User: The target is the Peptidase M41 domain-containing protein from Amycolatopsis.

Target sequence: MGRPRYDTDEALALGALAAHEAGHGVIAVVQGIEVAHCHLDTTSGHTRHRDVSADQPEISLAILLAGQEAEAYWLTRYAGYWFGSALRAAADSSEHDLCEVRRLRRHTGLSEGRIRSRTRSLVRRHWSRIDRAAHRLYTRGHLSGSAL

Starting nanobody, numbered sequentially along its chain: EVQLQASGGGFVQPGGSLRLSCAASGYTVSTYPTGWFRQAPGKEREFVSAIENIDVDITYYADSVKGRFTISRDNSKNTVYLQMNSLRAEDTATYYCAPIGPSSIPRSDVSVDYWGQGTQVTVSS

Structure prediction before any mutation:
Amino acid sequence: MGRPRYDTDEALALGALAAHEAGHGVIAVVQGIEVAHCHLDTTSGHTRHRDVSADQPEISLAILLAGQEAEAYWLTRYAGYWFGSALRAAADSSEHDLCEVRRLRRHTGLSEGRIRSRTRSLVRRHWSRIDRAAHRLYTRGHLSGSAL
Amino acid sequence: EVQLQASGGGFVQPGGSLRLSCAASGYTVSTYPTGWFRQAPGKEREFVSAIENIDVDITYYADSVKGRFTISRDNSKNTVYLQMNSLRAEDTATYYCAPIGPSSIPRSDVSVDYWGQGTQVTVSS
Repeated sequence: MGRPRYDTDEALALGALAAHEAGHGVIAVVQGIEVAHCHLDTTSGHTRHRDVSADQPEISLAILLAGQEAEAYWLTRYAGYWFGSALRAAADSSEHDLCEVRRLRRHTGLSEGRIRSRTRSLVRRHWSRIDRAAHRLYTRGHLSGSAL
Repeated sequence: EVQLQASGGGFVQPGGSLRLSCAASGYTVSTYPTGWFRQAPGKEREFVSAIENIDVDITYYADSVKGRFTISRDNSKNTVYLQMNSLRAEDTATYYCAPIGPSSIPRSDVSVDYWGQGTQVTVSS
């Protein structure tokens, strides 16, 4: 049996960030939104996708929440977190996303709880795809939208 | 003041079933995760199962009990249950329930401040 893939605090943090970005990317793709790429360096990541916040705000909210949700589920699988603890940990790395969620909610009046519940279900349904994308992003630092 | 009391243990033959109950006070099982643990004489206490509710129920099981034990809860009674089926001699232990706080930190100890007396489960022919 090989060593655990994420056996240092630094590797675990980067793996979690990879899952965060893969969550954005895969959940955008499965909702029919074009994704240009995911990128990951040693301390930051981003996923570039078509902006639908004006036209399809529910889909936009789901993509924003998918980062935290995917990271949290990844932490339960790779770091031994309870899911509630994982959500709190992932919230710290999702500060920008959650700020945008609050802004979009104020503008549209959409229910964060309802959309988060749907997003959580999507992340679990597409988990094997997110997990695979996160691993590729972790090892390569970059992943085109077509590879999601 | 948080108190959890496990009950429902007893003597059972291999292959039998028991249902344990964990009645909580000062603590809401619908809000905080609750875990079952067990300890056989001369051994360390070990994790058995846990349940948390974050939008959906999320359950956890030690590998040794997967497929045989089922954790559940009844919010109206503030009670968590452990249904134990297909019991084996190695399941013999004192069973405890305990809260798992929302601030439990990954890869670190589960913080348990309130252990009750537990309930004895004995599986023998």

Reply: Every structure and outcome here is a computer prediction, with nothing measured in a lab.

User: What does S104F do?

Reply: Ser104, in the binder's CDR3 loop, only grazes the target's Trp82. The swap is predicted to diminish binding, so the starting design remains the baseline. The mutant has no reliable docking position; perhaps an aromatic ring is too bulky here.

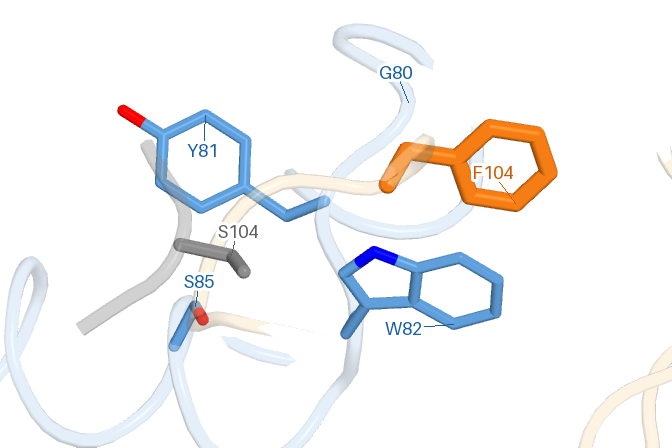
S104F is overlaid on the earlier pose, with the old side chain gray, the new one orange, and target Gly80, Tyr81, Trp82 and Ser85 blue. Each close-up shows one of several predicted models, with close polar atoms joined by dashes; the text counts only contacts that most of the models share.

User: What about I54M with S104Y?

Reply: Ile54 in CDR2 rests against target Phe83, and its backbone hydrogen-bonds to target Arg120. The binder's Ser104 brushes target Trp82. Predicted affinity falls, and neither swap is kept. The pose is uncertain. Another ring at position 104 could be responsible, but so could the methionine.

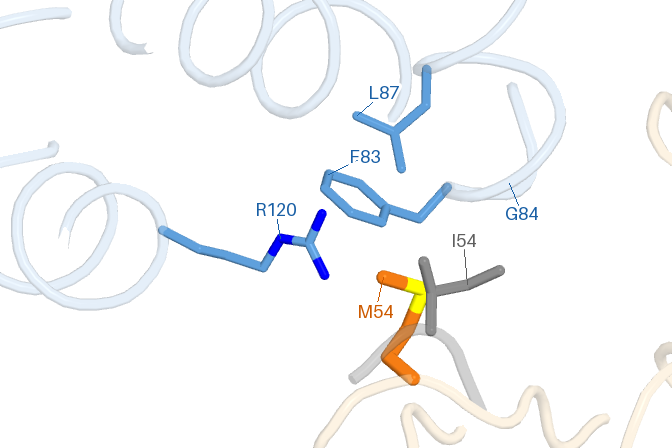
I54M is overlaid on the earlier pose beside target Phe83, Gly84, Leu87 and Arg120.

User: How does I58M fare?

Reply: Ile58 in CDR2 also leans on target Phe83. This mutant is a poorer predicted binder, so the baseline stands. Its contacts cannot be trusted, but flexible methionine may fit the ring less snugly than branched isoleucine.

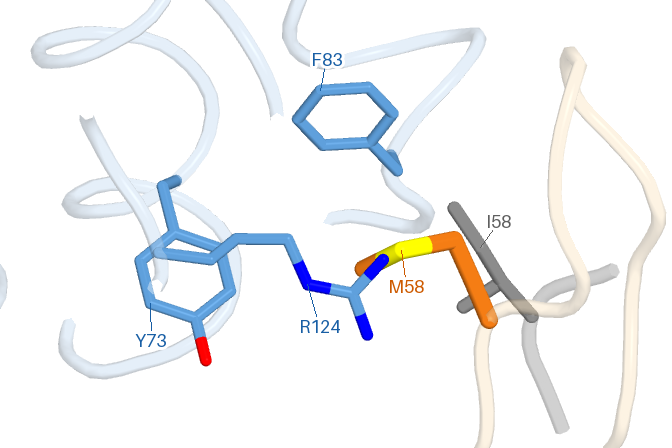
I58M is shown with target Tyr73, Phe83 and Arg124.

User: And E52R?

Reply: Glu52 in CDR2 touches target Trp82 and Phe83 and hydrogen-bonds to the target backbone at Phe83 and Gly84. The result is a predicted loss, and the swap is dropped. No dependable pose emerges. Glutamate accepts hydrogen bonds from backbone amides, a job that the longer, positive arginine probably cannot take over.

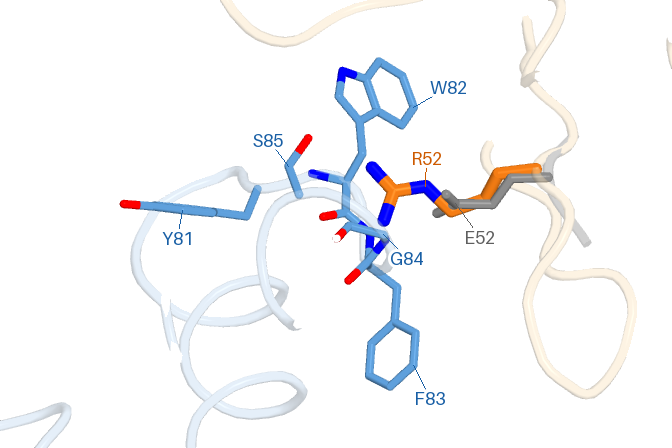
E52R is overlaid on the earlier pose near target Tyr81, Trp82, Phe83, Gly84 and Ser85.

User: What happens with I105V?

Reply: Ile105 in CDR3 has no lasting contact with the target. Predicted affinity rises, and this mutant becomes the baseline. Val105 settles against target Tyr81. Valine is still hydrophobic and branched but one carbon smaller, which may let the loop sit closer.

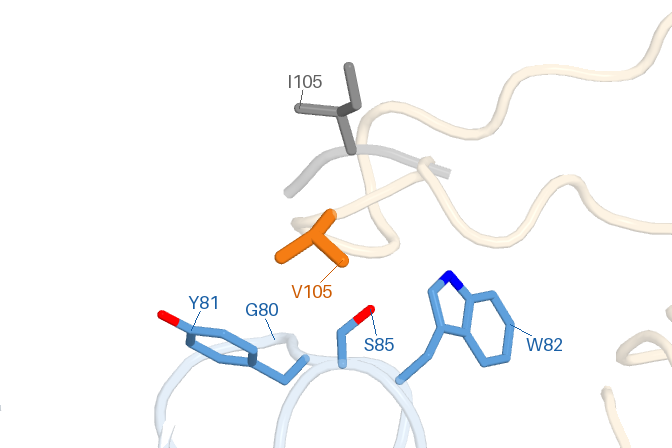
I105V is shown with target Gly80, Tyr81, Trp82 and Ser85, with the old binder overlaid on the new pose.

User: What does R107P do?

Reply: Arg107 in CDR3 hydrogen-bonds to the target backbone at Thr76 and Tyr81, and its own backbone bonds to that of target Gly80. It also lies against target Gly80 and Trp82, close to the like charge of target Arg77. Predicted affinity falls sharply, so the baseline is unchanged. The mutant cannot be placed reliably. Proline has neither arginine's side-chain donors nor a backbone NH, so it plausibly removes bonds that this baseline depends on.

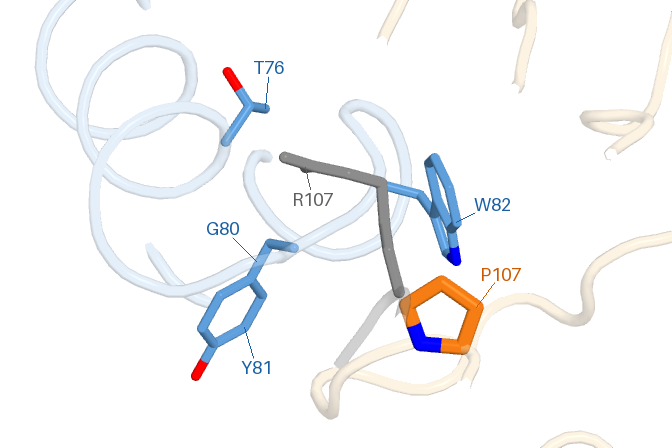
R107P is shown with target Thr76, Gly80, Tyr81 and Trp82.

User: How about E52L with I100L?

Reply: The binder's Glu52 contacts target Trp82 and Phe83 and bonds to the neighbouring backbone, while Ile100 in CDR3 presses on that same tryptophan. The pair brings a large predicted loss and is discarded. The pose is unresolved. Leucine cannot make glutamate's hydrogen bonds, and different branching at position 100 may spoil the fit, but the effects cannot be separated.

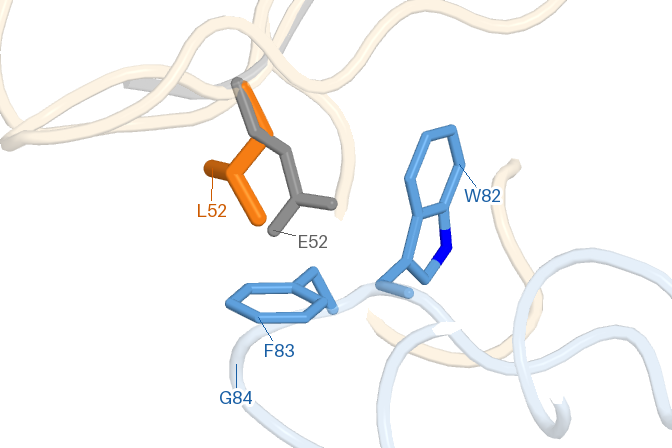
E52L is overlaid on the earlier pose beside target Trp82, Phe83 and Gly84.

User: And I54V with P106R?

Reply: The binder's Ile54 meets target Phe83 and Arg120, while Pro106 in CDR3 just skims target Ala79 and Gly80. Together the swaps are predicted to boost binding, and both enter the baseline.

Val54 preserves isoleucine's contacts. Arg106 hydrogen-bonds to the backbone of target Ala79 and lies along target Gly80 and Tyr81, and the binder's Val105 gains a backbone-to-backbone bond with target Trp82. In CDR2, Asp55 lets go of target Ser117, and Val56 of target Arg120. The added CDR3 contacts may outweigh those losses, though neither swap is tested alone.

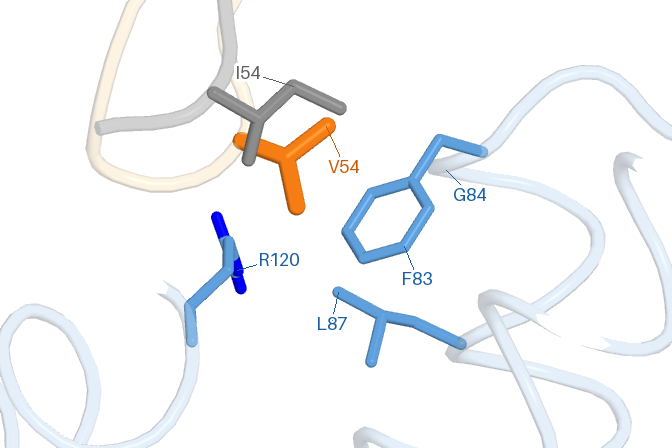
I54V is shown with target Phe83, Gly84, Leu87 and Arg120.

User: What about G101N with R107P?

Reply: Gly101 in CDR3 makes no regular target contact. The binder's Arg107 bonds to the target backbone at Thr76, Gly80 and Tyr81 and touches target Trp82. This mutant is a better predicted binder and becomes the baseline.

Pro107 rests on target Trp82, while Asn101 finds no steady partner. The binder's Val56 regains target Arg120, its Ile58 reaches target Tyr73, and its Thr59 backbone bonds to target Arg77. Meanwhile, its Glu52 loses packing with target Phe83 and the bond to Gly84, and its Ser104 loses a backbone bond to target Trp82.

R107P alone is a large predicted loss in the earlier baseline, so context seems to matter. Perhaps Arg106 now secures this stretch of target backbone, or Asn101 reshapes the loop.

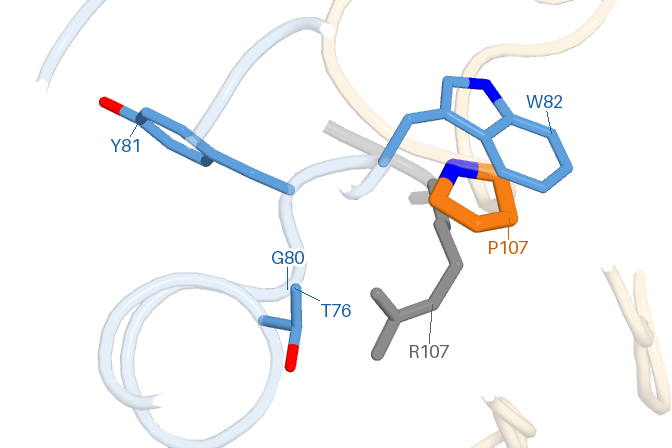
R107P is shown among target Thr76, Gly80, Tyr81 and Trp82.

User: How do D55S and D57G fare?

Reply: In CDR2, Asp55 touches target Ser117 and forms a salt bridge with target Arg120, and the Asp57 backbone bonds to target Arg124. Predicted affinity falls steeply, and both swaps are dropped. Neither new residue holds a contact, and the binder's Val54 and Val56 lose target Arg120, although its Tyr60 gains target Gly80. Removing negative charges near these arginines, together with glycine's flexibility, probably loosens the loop.

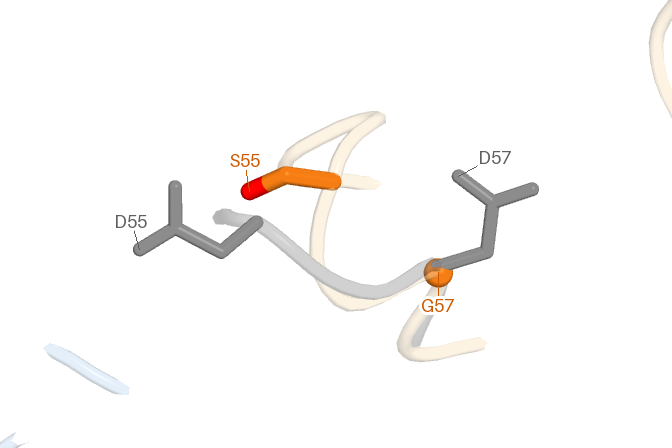
D55S and D57G are shown with the old binder overlaid on the new pose and no target residue close enough to draw.

User: What happens with P33I and I58F?

Reply: Pro33 in CDR1 touches target Trp82, and the binder's Ile58 nestles against target Tyr73 and Phe83. The pair is predicted to diminish binding and is not kept.

Ile33 still meets the tryptophan, but Phe58 retains only target Phe83. The binder's Val56, Thr59 and Tyr60 lose target Arg120, Arg77 and Thr76 respectively, while its Glu52 recovers packing with target Phe83 and the bond to Gly84. The larger ring may displace CDR2, though Ile33 could contribute.

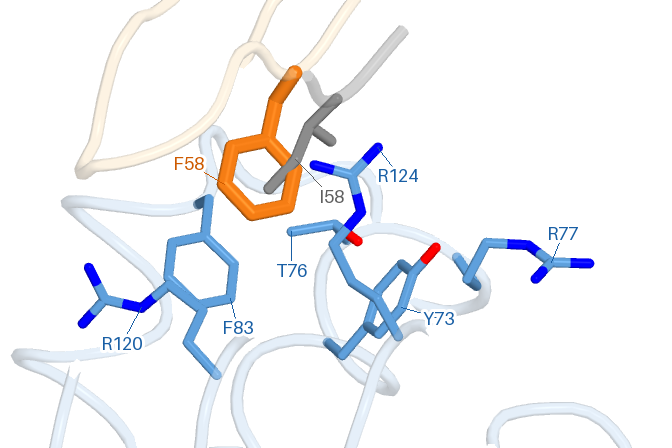
I58F is shown with target Tyr73, Thr76, Arg77, Phe83, Arg120 and Arg124.

User: And D109E?

Reply: Asp109 in CDR3 has no stable partner on the target. The swap gives a predicted gain and joins the baseline. Glu109 has no stable partner either, so the contacts do not explain the result.

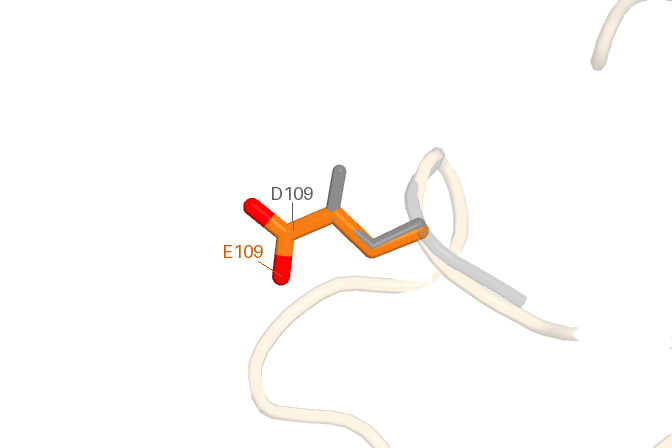
D109E is shown with no target residue close enough to draw.

User: What about I100T with P107L?

Reply: The binder's Ile100 and Pro107 both sit against target Trp82. This mutant is a far poorer predicted binder, leaving the baseline as it is. There is no trustworthy pose. Polar threonine may weaken the hydrophobic pocket around the tryptophan, or the loop may miss proline's rigidity.

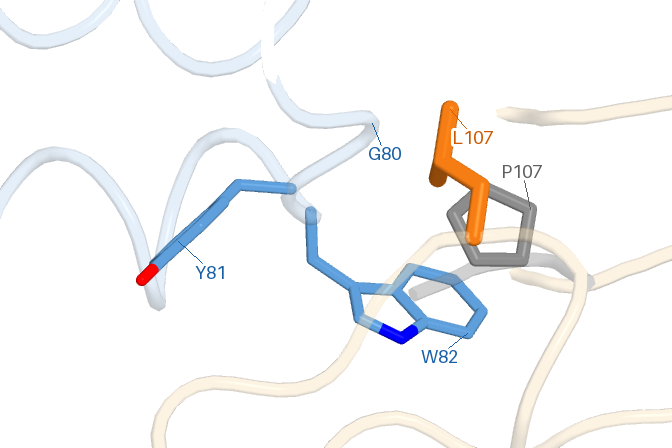
P107L is shown with target Gly80, Tyr81 and Trp82.

User: How about D55K with I58T?

Reply: In this baseline, Asp55 hydrogen-bonds to target Ser117 and pairs with target Arg120, while the binder's Ile58 contacts target Tyr73 and Phe83. The predicted loss is large, and neither swap stays. The binder's placement becomes uncertain. Lysine would put a positive charge beside the arginine, and threonine offers the rings less hydrophobic surface; either or both could matter.

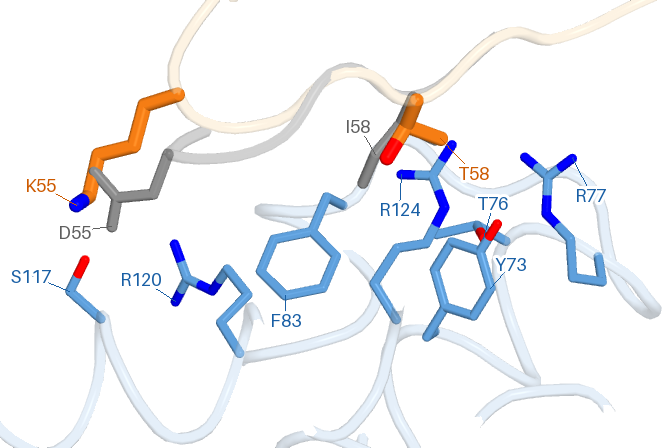
I58T and D55K are overlaid on the earlier pose near target Tyr73, Thr76, Arg77, Phe83, Ser117, Arg120 and Arg124.

User: What do D57E and V110A do?

Reply: The binder's Asp57 bonds through its backbone to target Arg124, and Val110 in CDR3 has no consistent contact. Predicted affinity rises, so both swaps are carried forward. Glu57 keeps the bond and the charge, and Ala110 remains without a partner. The binder's Tyr60 gains contact with target Gly80, while its Ser104 loses a hydrogen bond to target Trp82. These shifts do not clearly explain the gain or single out either swap.

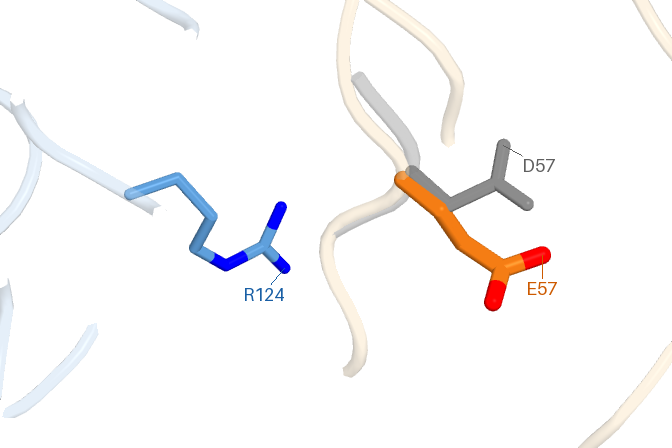
D57E is shown with target Arg124.

User: How does E52I fare?

Reply: The binder's Glu52 now touches target Trp82 and bonds to the backbone of target Phe83. The swap is a predicted loss and is set aside. Ile52 keeps the tryptophan contact, and the binder's Asp55 picks up packing with target Ser117. The hydrogen bond is gone, however, which suggests that hydrophobic contact alone cannot replace glutamate.

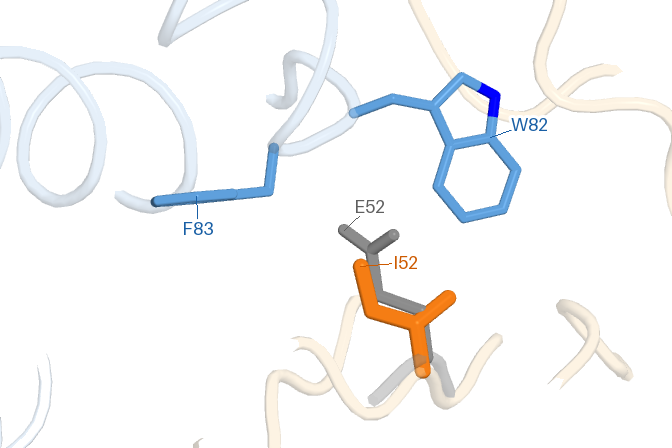
E52I is shown with target Trp82 and Phe83.

User: And E52W?

Reply: Glu52 again starts against target Trp82, bonded to the backbone of target Phe83. This swap is predicted to diminish binding greatly, so glutamate stays. Trp52 still touches target Trp82 but lacks the bond. The binder's Tyr60 loses its hold on target Gly80 and Tyr81, while its Lys66 gains a bond to the backbone of target Arg77. The bulky ring probably shifts the binder, adding to the cost of the missing bond.

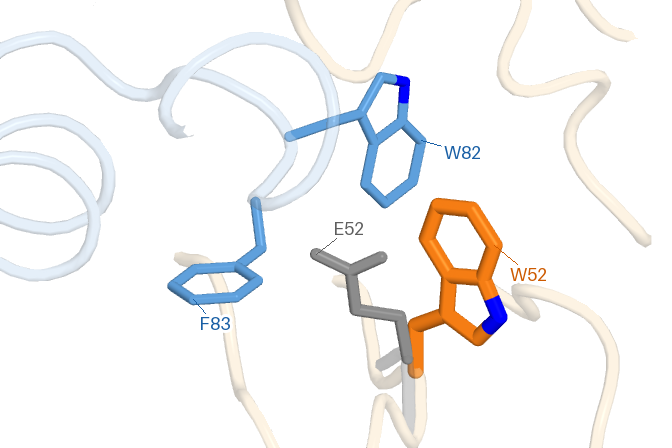
E52W is shown with target Trp82 and Phe83.

User: Which design is best overall, and what does this target want?

Reply: The best carries I54V, D57E, G101N, I105V, P106R, R107P, D109E and V110A. It is a far better predicted binder than the start, with a confidently modelled interface.

Final sequence: EVQLQASGGGFVQPGGSLRLSCAASGYTVSTYPTGWFRQAPGKEREFVSAIENVDVEITYYADSVKGRFTISRDNSKNTVYLQMNSLRAEDTATYYCAPINPSSVRPSEASVDYWGQGTQVTVSS

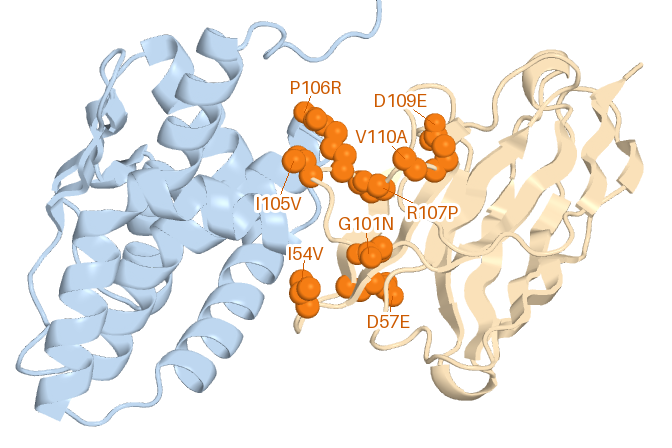
The final complex is shown with the target pale blue, the binder pale orange, and side chains that differ from the start as orange spheres.

The predictions favor a largely hydrophobic pocket around target Trp82, built from the binder's Pro33, Ala50, Glu52, Tyr60, Ile100, Pro102 and Pro107. Compact, branched side chains suit the nearby rings: Val54 on target Phe83, Ile58 on target Tyr73 and Phe83, and Val105 on target Tyr81.

They also favor hydrogen bonds to the target's backbone between Ala79 and Phe83, supplied by the binder's Glu52, Arg106, framework Tyr60 and Val105 backbone. An acidic CDR2 suits the target's helical arginines: Asp55 forms a salt bridge with target Arg120, while the Glu57 and Thr59 backbones bond to target Arg124 and Arg77.

The predictions disfavor positive or hydrophobic replacements for the binder's Glu52, an aromatic ring at 104, and methionine at 58. Paired swaps argue less directly against removing the acids at 55 and 57, putting bulky or polar residues at 58, or replacing Ile100. Proline at 107 is favored only in the company of other swaps, so it needs judging with the rest of its loop.